# Fitting a minibinder to a GNAT family acetyltransferase

Charged and polar side chains are comfortable in water, so a binder that buries them has to offer something in return. That is the problem at this site on a GNAT family N-acetyltransferase from Bacteroidota, where acids and bases mingle across helices and loops with only a few hydrophobic residues among them.

The target sequence: MYKTFETERLILKPTDLEDAEFILALLNTPKWLQFIGDRNVQNREDALHYIKTRILYQYERLGYGNYTVIRKEDGVKIGSCGLYDREGLEGIDIGFAFFPEYEGKGYGFEAASRILKAAIEDFSLKKIKAITNLENYASQKLLEKIGLVKVDKIKMHNDELFLFELSV

The starting binder, a helical miniprotein of 82 residues: SAASLSAAERKALVAQIRAMLKAIEPLLSPGEKEDARYVAKQLKKYDDDDDASDKENELLADYYDFVLKRYQRKMQEIAASR

Predicted starting complex, target first:
């Protein structure tokens, strides 16, 4: 139903209910908890509810959302990348999160570059944003590498965050 | 599922979700607050709509189940801390 995207090493598949265990694991990684925030997803049932209310609903509204990043070599789900309609931020932001063992191998850049291209070419977005923690240097570097520019420092829910943007 | 909810039943569910979110709001982490605000925003579409599709009713029920689980969890934590 929704488009799947590919890169040299990766499949970027629309996240669905079959990804519940993956979502549970990813949302409880140390970096997720530190930089994105605890969503109180404690078990498979919680993950199914999260997928239904946050992921599937956005797909139905917008036609894009969270993509499960699958490595072609072995079929392992290594992270997420996507385009999000985030409360408190006007417009659409790109985001990504990977399990620690798959960091530092270029997968983040590969996935985020492909999703950014889809945002422009497949979904006709004219501006893509991102927000990231002031201390999340890896995320900031990746955002700059895919072409977003730091344009502001904003405050959301008592946290200071960098705002990045790309206009087409 | 909840596909055949009446307008009165939908309004009651919306009110219950809002009451639960209000009750647990001081206990929520920043990430949980973002999720709560997202749900609250989505609920606004039911304020002025006396009719809803079966899919809209199912989504409302999903929000209810999601919020109820968190509400119960937070209430259990309070009880256990006494």
């Amino acid at each position: 139903m929704y488009k799947t995207f590919e890169t040299e090493r990766l499949i970027l598949k629309p996240t669905d209910l079959e990804d519940a265990e993956f979502i549970l694991a990813l949302l409880n990684t140390p970096k997720w908890l530190q930089f994105i925030g605890d969503r109180n997803v404690q078990n498979r049932e919680d993950a199914l509810h999260y997928i239904k209310t946050r992921i599937l609903y956005q797909y139905e509204r917008l036609g894009y959302g969270n993509y499960t990043v699958i490595r072609k070599e072995d079929g392992v789900k290594i992270g997420s990348c996507g385009l999000y309609d985030r409360e408190g931020l006007e417009g659409i932001d790109i985001g990504f999160a990977f399990f620690p063992e798959y960091e530092g191998k270029g997968y983040g850049f590969e996935a985020a570059s492909r999703i950014l291209k889809a945002a422009i070419e497949d979904f006709s977005l004219k501006k893509i944003k991102a927000i990231t923690n002031l201390e999340n240097y890896a995320s900031q570097k990746l955002l700059e590498k895919i072409g977003l520019v730091k344009v502001d420092k904003i405050k959301m829910h008592n946290d200071e965050l960098f705002l990045f943007e790309l206009s087409v | 599922s909840a596909a055949s909810l009446s307008a009165a039943e939908r309004k009651a569910l919306v009110a219950q979700i809002r009451a639960m979110l209000k009750a647990i709001e001081p206990l929520l982490s920043p990430g949980e607050k973002e999720d709560a605000r997202y749900v609250a925003k989505q609920l606004k579409k039911y304020d002025d709509d006396d009719d809803a599709s079966d899919k809209e009713n199912e989504l409302l029920a999903d929000y209810y189940d999601f919020v109820l689980k968190r509400y119960q969890r937070k209430m259990q934590e309070i009880a256990a801390s006494r």

Every structure and binding outcome here is a computed estimate, and none has been measured. Each design is made from the running best and compared with it. That role first falls to the starting binder, which has no reliable predicted position on the target.

1. What happens to binding with D65I? It likely goes down. This replacement trades an acid in the binder's third helix for a branched hydrocarbon. Neither version docks convincingly, so no contact explains the drop, and the start remains the running best.

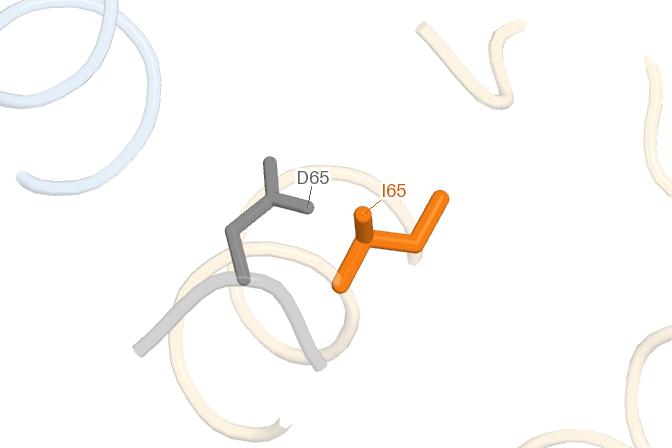
D65I, with the old binder laid onto the new pose and no target residue near enough to draw; close-ups show old side chains in gray, new ones in orange and target residues in blue. The close-ups each come from a single predicted structure, whose polar contacts are dashed; some don't hold up in repeat predictions, and the text doesn't count them.

2. Is binding gained or reduced with E34V? Neither, as it is predicted to stay about the same. Valine removes a negative charge from the binder's second helix, but the placement remains uncertain. The replacement is not kept.

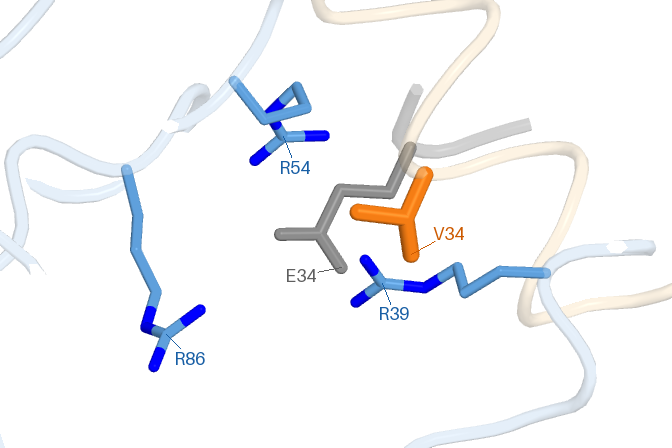
E34V, with the target's Arg39, Arg54 and Arg86.

3. Does R70L improve binding? No, the prediction is worse. Leucine gives up arginine's charge and hydrogen bond donors in the third helix, though without a trustworthy pose we can't say whether those matter. The binder keeps Arg70.

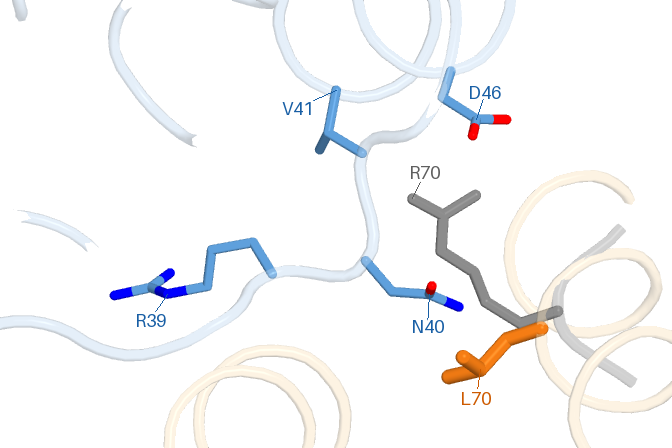
R70L, with the target's Arg39, Asn40, Val41 and Asp46.

4. Does K45R+D62N+R70K do anything to binding? Yes, it is expected to weaken it. Two replacements exchange one base for another, in the second and third helices, and D62N neutralizes an acid in the third. The docking is still unresolved and the blame can't be divided, so all three are dropped.

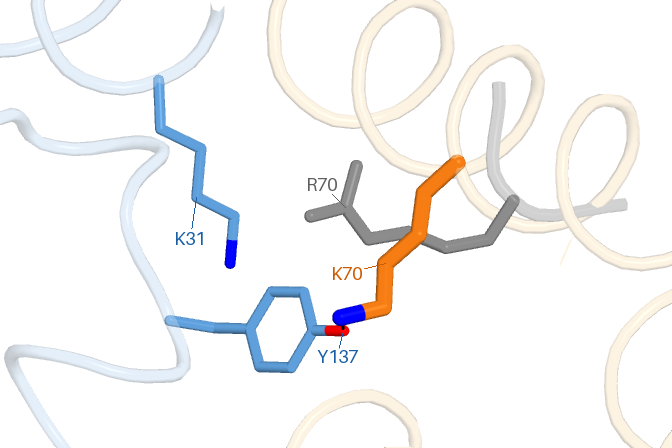
R70K, with the old binder laid onto the new pose and the target's Lys31 and Tyr137 drawn.

5. What happens with R73L? Predicted binding falls. The binder's Arg73 lies about a turn beyond Arg70 in the third helix, and leucine makes it shorter and nonpolar. There are no dependable contacts to compare, and the arginine stays.

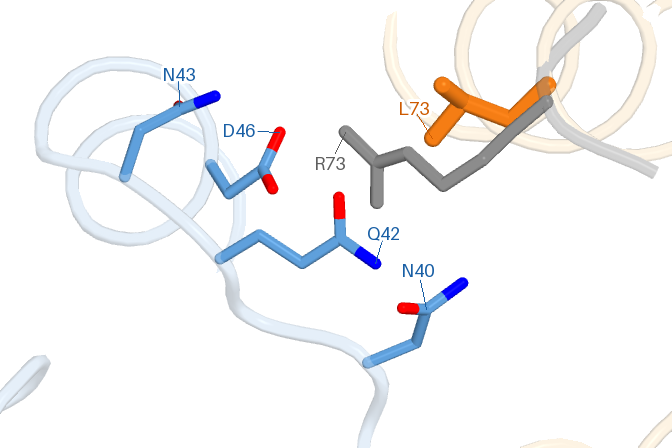
R73L, with the target's Asn40, Gln42, Asn43 and Asp46.

6. Is binding gained or reduced with R37K+Y38F+R73S? Reduced, in the model. The second helix gets a different base and loses a hydroxyl, while the third loses a long, charged side chain. With no settled pose, any of these could be responsible, and none is kept.

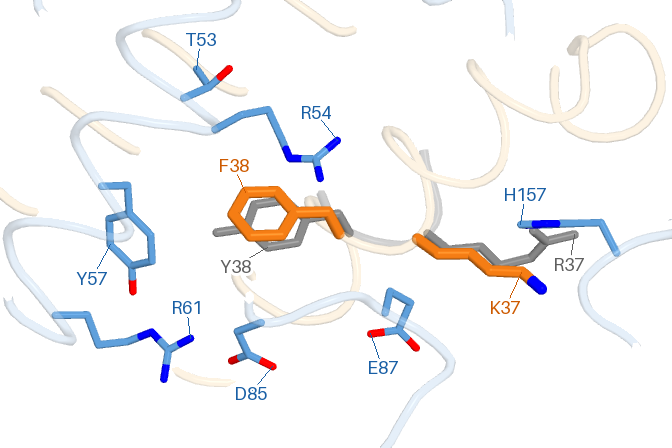
Y38F and R37K, with target residues including Arg54, Tyr57, Glu87 and His157.

7. Does E32I+R37L+R73A improve binding? No, it likely makes it worse. Three of the binder's charges become hydrocarbon, two in the second helix and one in the third. The greasier surface finds no clear placement, leaving the loss unexplained and the start still ahead.

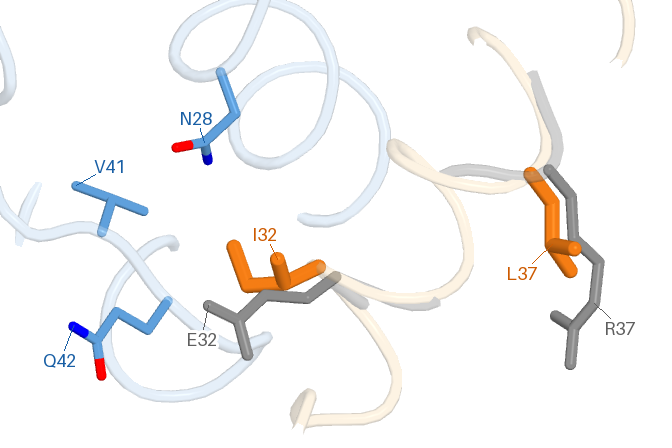
E32I and R37L, with the old binder laid onto the new pose and the target's Asn28, Val41 and Gln42 drawn.

8. Does R70M do anything at all? Yes, it weakens computed binding and is set aside. Methionine retains much of arginine's length and flexibility, which suggests that those alone are not enough here. The pose is too uncertain to say more.

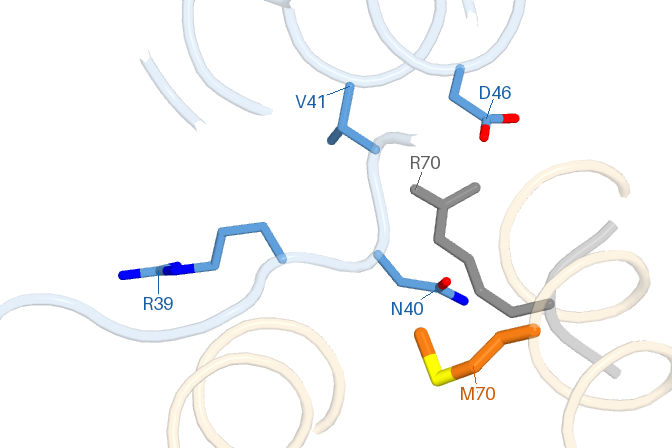
R70M, with the target's Arg39, Asn40, Val41 and Asp46.

9. What happens to binding with R73N? It likely declines, so Arg73 stays. Asparagine can form hydrogen bonds, but it is short and neutral. Polarity alone seems a poor substitute, although no reliable contacts show why.

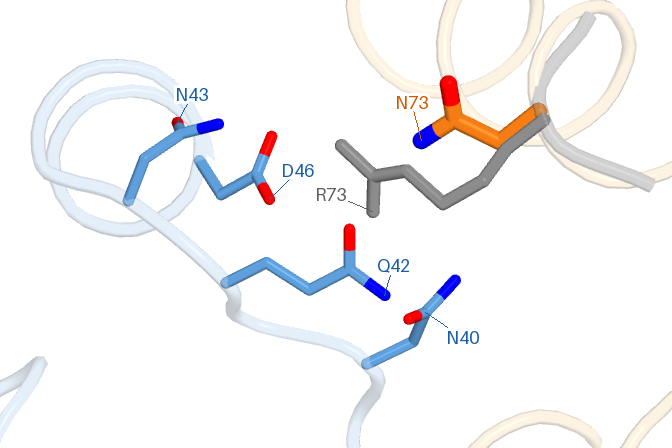
R73N, with the target's Asn40, Gln42, Asn43 and Asp46.

10. Is binding gained or reduced with R73T? The prediction is a reduction. Threonine is small, uncharged and a relatively poor helix former, and any of those traits might count. The docking remains ambiguous, and the start is still the running best.

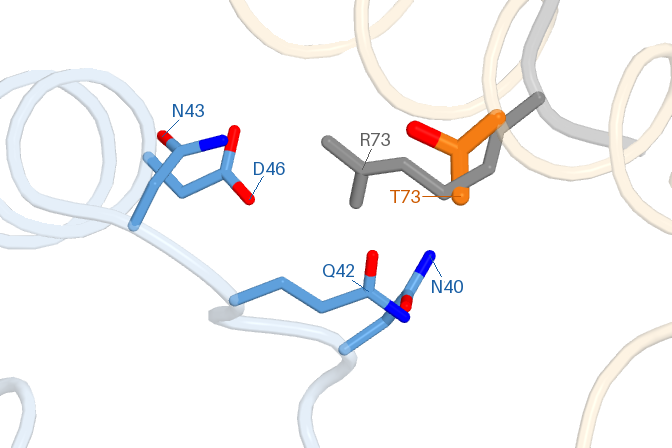
R73T, with the target's Asn40, Gln42, Asn43 and Asp46.

11. Does Y63F improve binding? Yes, predicted binding rises. Removing one hydroxyl from the third helix takes the binder from an uncertain placement to a defined one, with Phe63 resting against the target's Thr53 and Tyr57. A plain ring probably suits their methyl and aromatic surfaces, since it has no polar tip to pull out of water. This design becomes the running best.

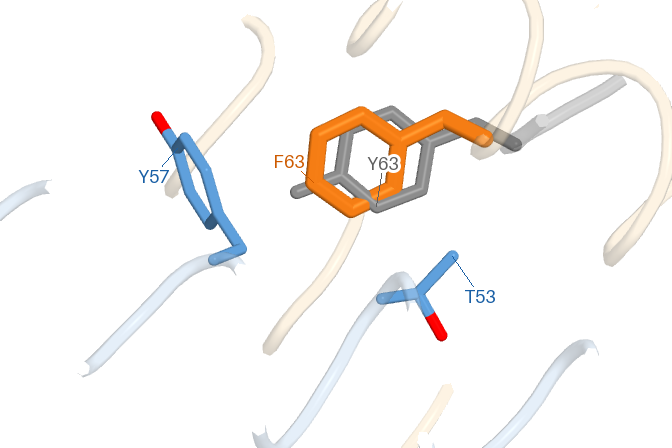
Y63F, with the target's Thr53 and Tyr57.

12. Does L59F do anything to binding? Yes, it is predicted to strengthen it greatly. The binder's Leu59, a turn from Phe63, met only the target's Tyr57, whereas Phe59 also reaches Leu56 and Glu60. The broader ring plausibly covers more of this partly hydrophobic patch. Elsewhere, the binder's Arg37 gains a salt bridge to the target's Glu87, and its Arg70 settles against Asn40. Two salt bridges disappear, from the binder's Lys55 and Lys69 to the target's Glu60 and Asp46 respectively, apparently an affordable price. The running best now carries both phenylalanines.

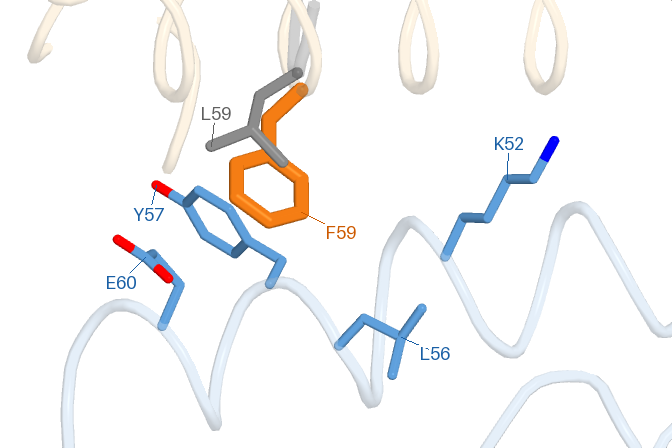
L59F, with the target's Lys52, Leu56, Tyr57 and Glu60.

13. What happens with E34Y+K45R+D54E? Binding likely goes up. In the second helix, the binder's Glu34 formed salt bridges with the target's Arg39 and Arg86. Tyr34 instead lies against Arg39 and Glu87 and hydrogen bonds to the Glu87 backbone, combining a flat surface with a polar tip. The binder's Arg45 adds a hydrogen bond to the target's Tyr57, though like the lysine before it, it sits near the similarly charged Arg61. Position 54, in the binder's third helix, makes no lasting contact with either acid in place. Packing also spreads, with the binder's Asp35 and Phe66 meeting the target's Arg54, and its Tyr38 meeting Glu87. No replacement can take the credit alone, and all three join the running best.

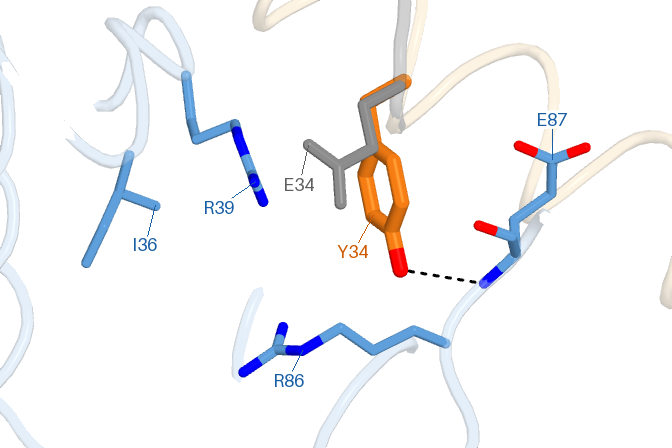
E34Y, with the target's Ile36, Arg39, Arg86 and Glu87.

14. Is binding gained or reduced with G31R+R37K+F66L? Sharply reduced, by prediction. In the second helix, Gly31 only grazed the target's Asp38 and Arg39, while Arg31 contacts Gly37 and forms a salt bridge with Asp159. However, Lys37 hardly reaches the target's Glu87 and His157, where arginine made a salt bridge and a hydrogen bond. In the third helix, Leu66 still meets the target's His49 but trades Arg54 for Thr53. The binder's Glu32 also lets go of Asn40, and its Asp35 stops packing against Arg54. These losses seem to outweigh the gains, which include new contacts from the binder's Tyr34 and Tyr38. The cause can't be pinned on one replacement, and the set is discarded.

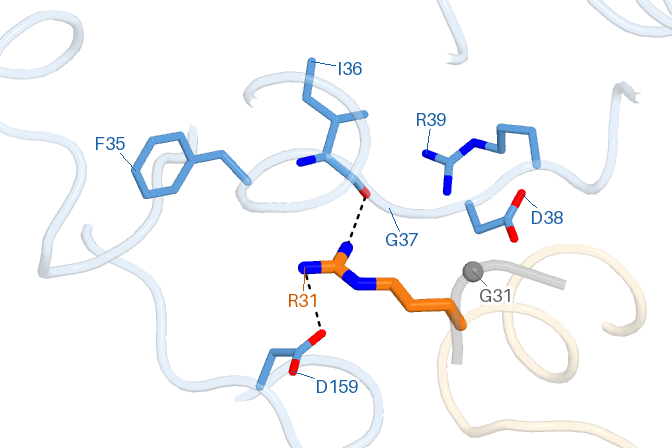
G31R, with target residues including Gly37, Asp38, Arg39 and Asp159.

15. Does R73H improve binding? No, it is predicted to make it far worse. In the running best, the binder's Arg73 hydrogen bonds to both the backbone and side chain of the target's Asn40, lies against Gln42 and forms a salt bridge with Asp46. With histidine, the binder no longer docks reliably. Arginine's reach, charge and multiple donors probably tie these partners together, which would fit the poorer showing of leucine, asparagine and threonine too. Arg73 stays.

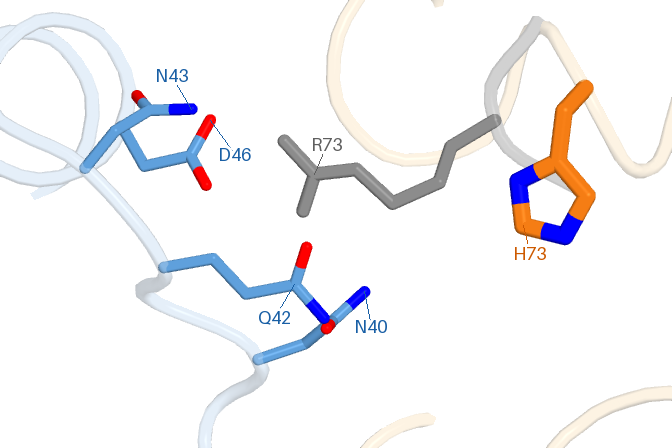
R73H, with the target's Asn40, Gln42, Asn43 and Asp46.

The best overall is design 13, which carries E34Y+K45R+D54E+L59F+Y63F. It has a confidently modelled interface and is predicted to bind far better than the start.

Its sequence: SAASLSAAERKALVAQIRAMLKAIEPLLSPGEKYDARYVAKQLKRYDDDDDASEKENEFLADFYDFVLKRYQRKMQEIAASR

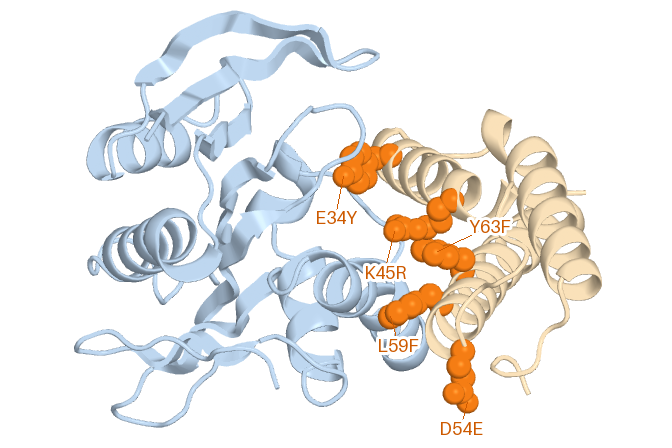
The final complex, with the target in pale blue, the binder in pale orange and side chains that differ from the start as orange spheres.

So what does this target want? The predictions favor phenylalanines at binder positions 59 and 63, covering the target's Thr53, Leu56 and Tyr57. These are the two gains traced to single replacements. They also favor arginines at 70 and 73, whose long, donor-rich side chains engage the target's loop around Asn40, with Arg73 reaching Asp46 as well.

The evidence is softer for the binder's Tyr34 and Arg37 beside the target's Glu87, its Arg45 beside Tyr57 and its Phe66 against His49 and Arg54, since these appeared or were replaced only in combinations. In the final model, the binder's Tyr38 adds aromatic packing, and its Glu32, Asp35 and Lys69 supply polar partners for the target's Asn40, Arg39 and Glu45 respectively.

The predictions argue against shortening or neutralizing the binder's Arg70 and Arg73, and against adding hydrocarbon indiscriminately, as at Asp65. They favor rings on the target's small hydrophobic patch, with charges and hydrogen bonding groups preserved around it.